# Design review: a minibinder against Chitinophaga YjbR

The target is the YjbR protein from Chitinophaga, or possibly one domain of it: MNLDAYTYLQQVRAIALALPGVTEAPCHGTPGFWVHKKLLGRIKEDGETLAIRTQEREKWMEAAPDIFFITDHYQNYPMMLIHLAKVDQKDLAGLFLAAWKERAPKKLQQAYEEPAKKQKKS

The starting design is an 88-residue minibinder: MAEELRREFEELRRKVKERGYNMRFFYEEVRRIVRRFGFEVNEEAQRVLRYLEQIIRENPGNGQPETTVRFYINLVLNFLEFLIRERQ

Backbone model:
């Protein structure tokens, strides 16, 4: 049974939506993950590739070029492509956390660094 | 039940292709299948419908790319196959 696209989306959801203030909404038609209107990453139209914001793509692409890559379109953007079938979930979580730390408002990041209760003040 | 839902899979893909990958038609077909098979209380089914509504609202003409429609056809079919397996 080929359930790959839905499985990959659920895996990304589990990681991205666990970060404070992250929401899911379409980006160019396919699922995107945002913090305060700033994109962290989006599922590409093939359902198997994630485009994610990163300032460290050279490091990742050097370490595992069969998993982390770019196309010519992304050469001038702070983005990297990930093969979801191959990526280690711990690496994916680290990439989303780094993107979130770059894009999320400072106040939101302070809540993450301190132990936070389930509820927030109104 | 499984046979009927799989038949709906085959018809959905065929009908949408015949309609030139029209997103409004696809949306209405998903709504119909979700209601007919009792999935309207399923949160993922509702999330997919909300996505399609948002895409349609943002592109009211014929602006949706065929690749986007194909993505959602595959996603919906994979999701429905998942539900069939869970009803085992």
């Amino acid at each position: 049974m080929n359930l790959d696209a839905y499985t990959y989306l659920q895996q990304v959801r589990a990681i991205a939506l666990a970060l404070p203030g992250v929401t899911e909404a379409p980006c160019h038609g396919t699922p995107g993950f945002w913090v305060h209107k700033k994109l962290l990453g989006r599922i590409k139209e093939d359902g198997e590739t994630l485009a994610i914001r990163t300032q460290e793509r050279e490091k990742w692409m050097e370490a595992a070029p069969d998993i982390f890559f770019i196309t010519d379109h992304y050469q001038n953007y702070p983005m990297m492509l990930i093969h979801l079938a191959k990526v280690d979930q711990k690496d994916l979580a680290g990439l989303f956390l780094a993107a979130w730390k770059e894009r999320a408002p400072k106040k939101l990041q302070q809540a993450y660094e301190e132990p936070a209760k389930k509820q927030k003040k109104s | 039940m499984a046979e009927e839902l799989r038949r709906e899979f085959e018809e959905l893909r065929r009908k949408v292709k015949e309609r030139g990958y029209n997103m409004r038609f696809f949306y209405e077909e998903v709504r119909r299948i979700v209601r007919r098979f009792g999935f309207e209380v399923n949160e993922e089914a509702q999330r997919v419908l909300r996505y399609l509504e948002q895409i349609i609202r943002e592109n009211p003409g014929n602006g949706q790319p065929e690749t986007t429609v194909r993505f959602y056809i595959n996603l919906v079919l994979n999701f429905l196959e998942f539900l069939i397996r869970e009803r085992q």

All structures and binding outcomes here are computed; nothing has been measured.

The binder sits on helices 3 and 4. On helix 3, E44 and R47 face target R13, while Y51 lies across target E24, A25, P26 and P31. On helix 4, T68 and Y72 meet the target loop at G29, and F71 rests against target T30, P31, I43, E45 and G47. Farther along, L75, F79 and F82 gather around target Y6. Each candidate is built from the incumbent, the best design so far, and compared with it. All edits are to the binder.

Candidate 1. Q54N+Y72F+F82W. Q54 rests on target P26, Y72 hydrogen-bonds to the target's G29 backbone, and F82 leans on target Y6. Computationally, this binder compares unfavorably with the incumbent. No reliable pose emerges. Removing the tyrosine hydroxyl may cost an anchor, but the three edits cannot be separated.

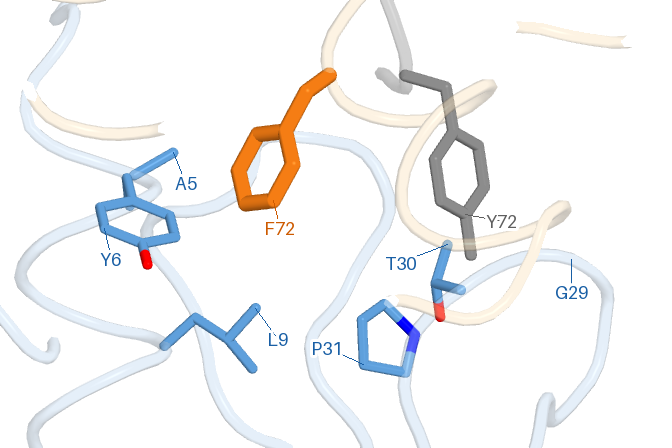
Y72F near target Y6, G29, T30 and P31, with the old side chain gray, the new one orange and target residues blue. These views use one predicted model apiece and draw its polar contacts as dashes; the text follows the consensus of the predictions, so the two can differ.

Candidate 2. V48E puts an acid where valine makes no consistent target contact. The predicted binding verdict is strongly unfavorable. The binder has no dependable placement, and the contacts do not explain why.

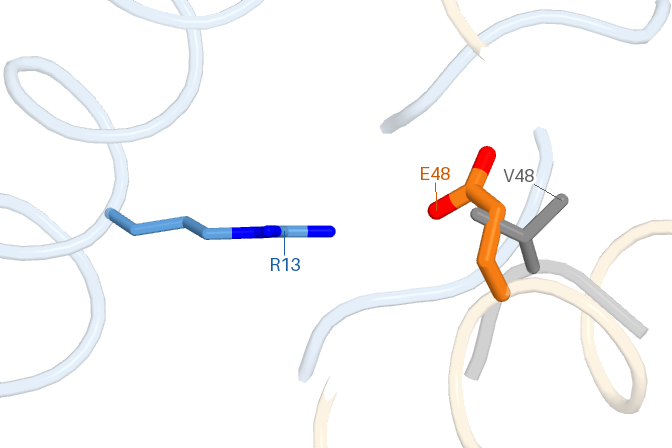
V48E laid onto the earlier pose, beside target R13.

Candidate 3. E44V replaces the glutamate that forms a salt bridge with target R13. The edit is predicted to loosen binding greatly, and the pose becomes uncertain. R13 probably needs an acidic partner, particularly with the binder's positive R47 close by.

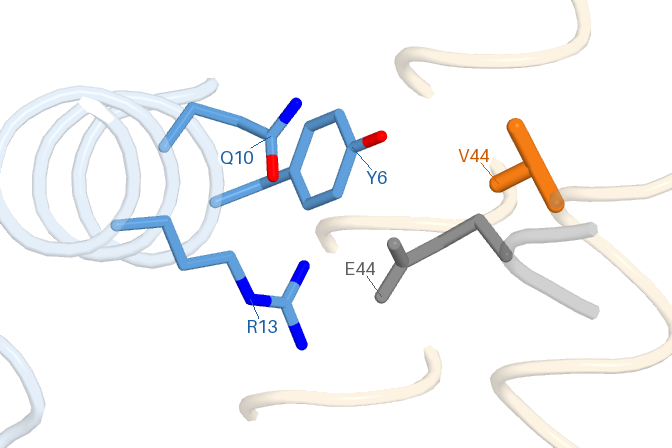
E44V laid onto the earlier pose, with target Y6, Q10 and R13.

Candidate 4. Y72W changes the ring that touches target G29 and T30 and bonds to the G29 backbone. Computationally, this binder far outperforms the incumbent and takes its place. W72 retains the hydrogen bond and now lies against target P31, while binder L75 gains contact with target A5. The indole likely suits this loop by combining a donor with a broad face for proline.

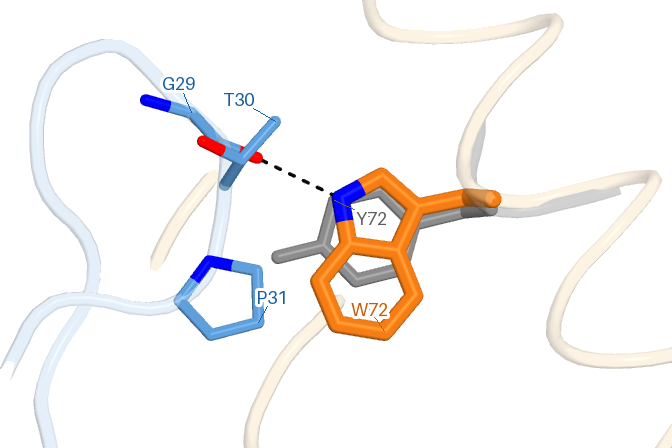
Y72W with target G29, T30 and P31.

Candidate 5. E44W+E58V+N78V. E44 pairs with target R13, E58 grazes target P26, and N78 touches target L3 and bonds to the A5 backbone. The computed verdict is unfavorable. W44 meets target Y6, V78 meets L3 and Y6, and V58 has no lasting contact. Binder L75 loses target A5, and F79 loses Y6. The added nonpolar surface apparently fails to repay the lost salt bridge and hydrogen bond.

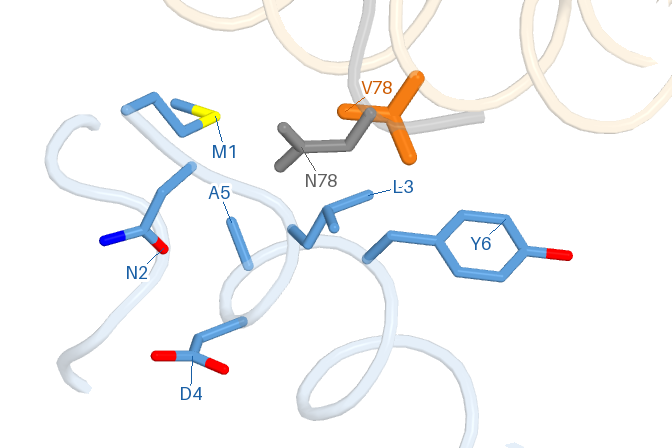
N78V with target residues M1 through Y6.

Candidate 6. Y51F+W72L+F82R. Y51 bonds to target E24 and covers the neighboring prolines, W72 holds target G29 and P31, and F82 touches target Y6. Together, the edits are predicted to weaken binding sharply. The binder adopts another pose, with F51 on target L3 and Y6, L72 on Y6, and R82 brushing M1. Losing the indole is a plausible cause, though it is not isolated.

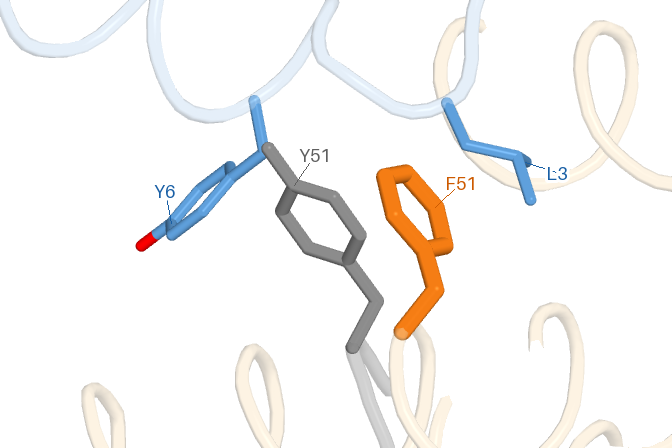
Y51F with target L3 and Y6, the old binder laid onto the new pose.

Candidate 7. T68N alters a residue resting on target G29. In the model, this binder does worse than the incumbent. N68 keeps that contact and adds a hydrogen bond to the target's H28 backbone, but binder T67 loses target E45. The new bond may come at the expense of neighboring packing.

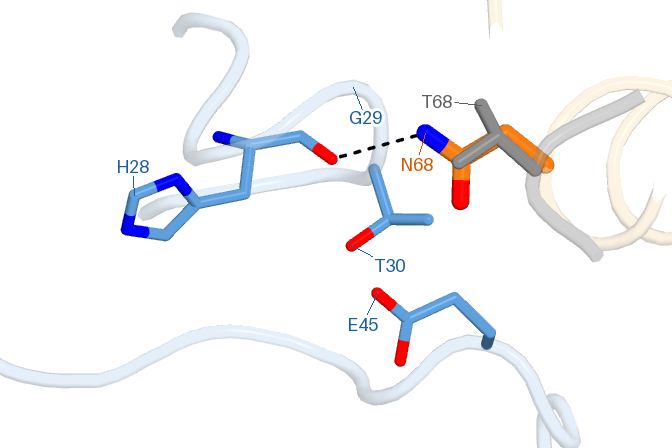
T68N with target H28, G29, T30 and E45.

Candidate 8. R47H+V48E+Y51F. R47 sits against the like-charged target R13, V48 has no regular contact, and Y51 bonds to target E24. The predicted verdict is strongly favorable, and all three edits enter the incumbent. E48 takes over the R13 salt bridge from E44, and H47 only skims R13 and E24. F51 gives up the hydrogen bond but keeps the packing, and binder E81 comes near the like-charged target D4. Since V48E alone fared badly, its value appears to depend on its neighbors, though neither companion edit can be singled out.

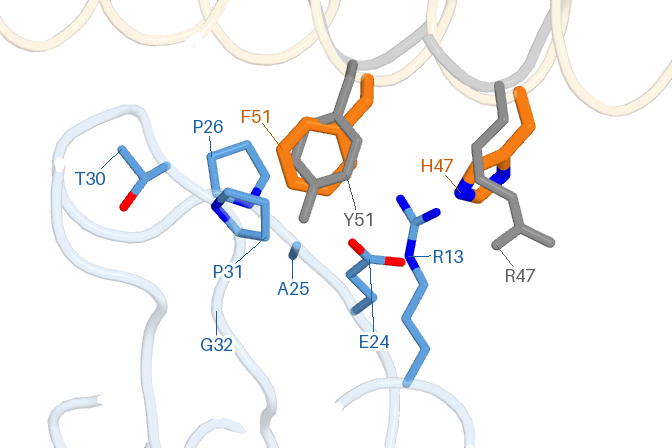
Y51F and R47H with target R13, E24, P26 and P31.

Candidate 9. F79M swaps a ring that contacts target Y6 for a flexible side chain. The edit is predicted to tighten binding and is carried forward. M79 still touches Y6, and binder H47 now hydrogen-bonds to target R13 and E24. Methionine may fit around the tyrosine more easily, letting the helices settle.

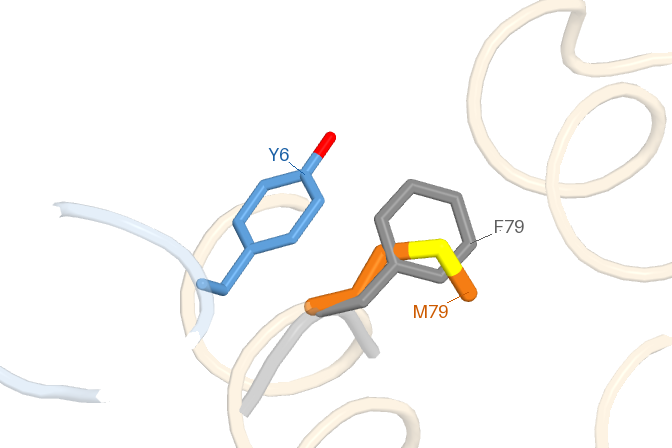
F79M against target Y6.

Candidate 10. E48V+F51Q+M79F. E48 pairs with target R13, F51 covers target E24, A25, P26, T30 and P31, and M79 touches target Y6. Computationally, this binder falls far below the incumbent. V48 disengages and E44 resumes the salt bridge. Q51 bonds to E24 but covers only E24 and P26, F79 stays on Y6, and binder N78 loses target D4. Two edits undo earlier accepted changes, which may account for the drop.

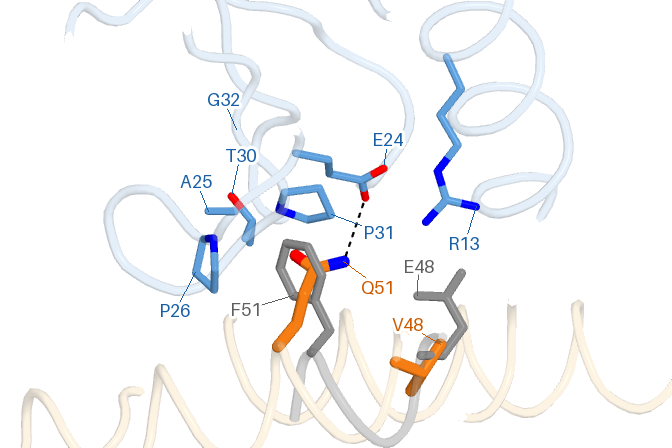
F51Q and E48V with target R13, E24, P26 and P31.

Candidate 11. F51K+T68L+N74L. F51 spans the target patch around P26 and P31, T68 touches target G29, and N74 grazes target A5. The modelled binding verdict is strongly unfavorable, with no trustworthy pose. A charge on the proline patch or extra bulk against G29 could be responsible; neither is tested alone.

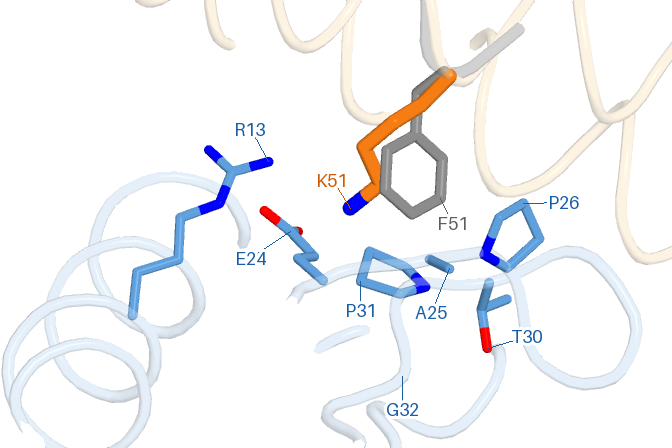
F51K laid onto the earlier pose, with target R13, E24, P26 and P31.

Candidate 12. L75F enlarges the residue nestled against target A5, Y6 and L9. The edit is expected to loosen binding. F75 reaches the same three residues, but binder H47 loses both hydrogen bonds. The larger ring may shift how the binder seats.

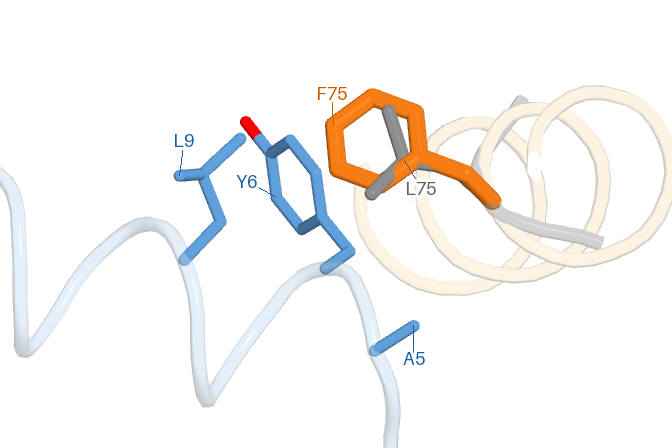
L75F with target A5, Y6 and L9.

Candidate 13. H47R replaces the histidine bonded to target R13 and E24. Computationally, this binder is comparable to the incumbent, which stays. R47 again lies against the like-charged R13 but forms a salt bridge with E24, and the two effects may cancel. Histidine is evidently not essential in this background.

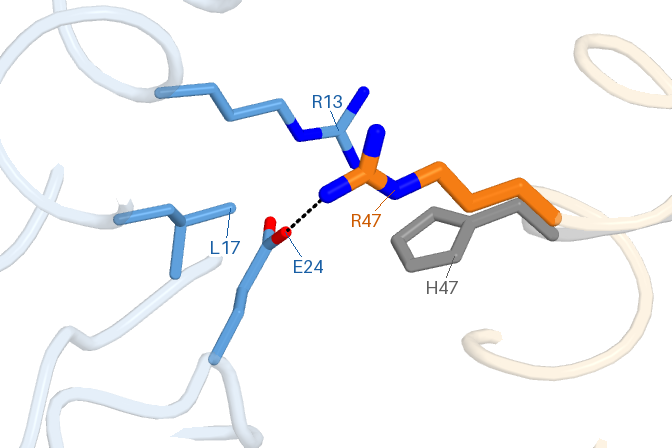
H47R with target R13, L17 and E24.

Candidate 14. I55S shrinks a side chain that contacts target P26 and G29. The predicted verdict is unfavorable. S55 keeps P26 and bonds to the G29 backbone, and binder E48 picks up target Y6. However, W72 loses target P31 and H47 loses its hydrogen bonds. Isoleucine's bulk probably supports the packing around this loop.

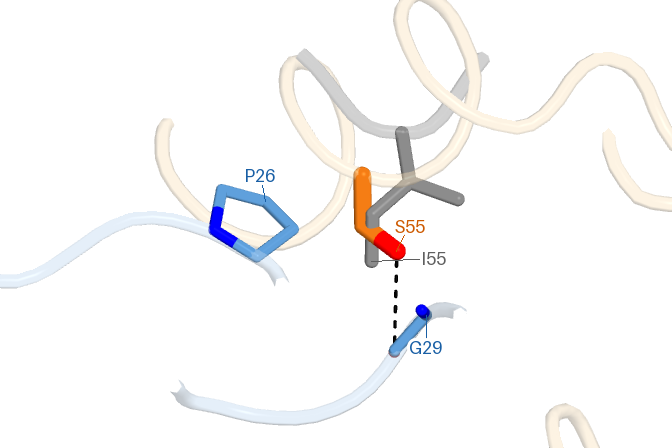
I55S with target P26 and G29.

Candidate 15. E4L+K15R+F51Q. E4 and K15, on helix 1, have no sustained target contact, while F51 covers the target's proline patch. The edits are predicted to preserve binding and are not adopted. L4 and R15 remain uninvolved, and Q51 seems to offset its smaller footprint with a hydrogen bond to target E24. This points to E48V, M79F or both as the likelier trouble in candidate 10.

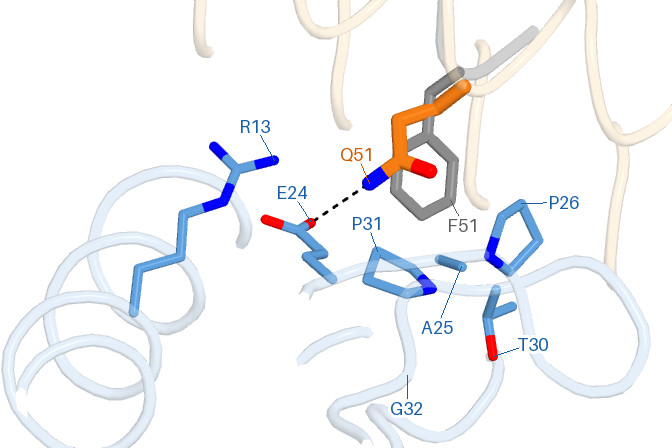
F51Q with target E24, A25, P26, T30 and P31.

Candidate 16. H47Y puts a larger ring in place of the histidine bonded to target R13 and E24. Computationally, binding is about the same, and the incumbent stands. Y47 lies against both residues and bonds to E24, which may replace what histidine supplied.

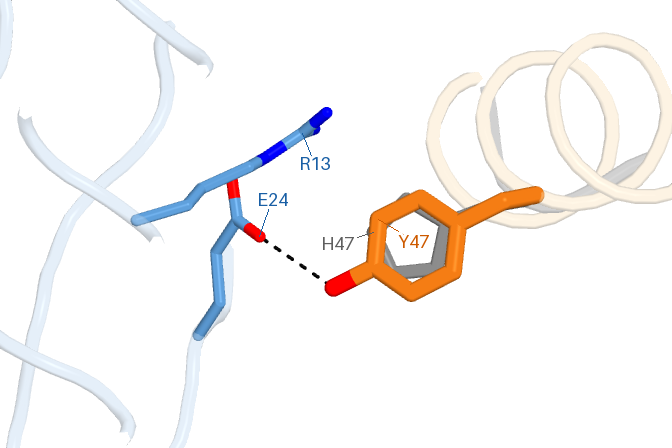
H47Y with target R13 and E24.

The best design is candidate 9, carrying R47H+V48E+Y51F+Y72W+F79M. It has a confidently modelled interface and is predicted to bind far better than the start: MAEELRREFEELRRKVKERGYNMRFFYEEVRRIVRRFGFEVNEEAQHELRFLEQIIRENPGNGQPETTVRFWINLVLNMLEFLIRERQ

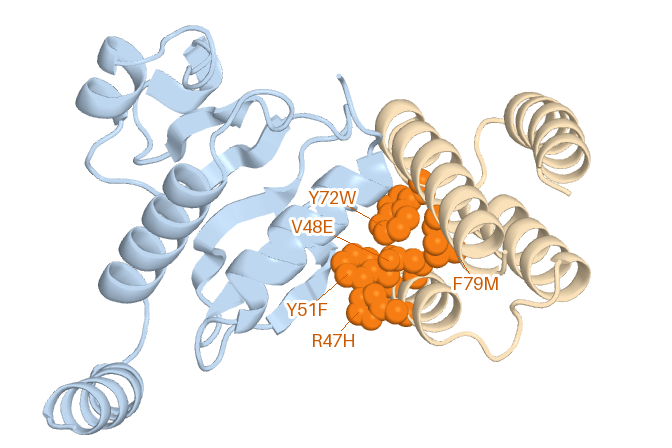
The final complex, target pale blue and binder pale orange, with side chains that differ from the start as orange spheres.

Against this target, the predictions favor tryptophan at binder position 72, bonding to the target's G29 backbone and covering P31. Around target Y6, they prefer leucine at 75 and methionine at 79 to phenylalanine at either. They also favor an acid facing target R13, best placed at 48, though that placement succeeds only alongside other edits.

Binder position 47 accepts histidine, arginine or tyrosine, each able to engage target E24. Position 51 is served by phenylalanine and apparently by glutamine. F71 makes broad contact but is never varied, and N78 and F82 change only in combination, so their requirements remain open.

The predictions argue against leaving target R13 without an acidic partner, enlarging binder L75, or trading I55 or T68 for a new backbone hydrogen bond at the cost of nearby packing.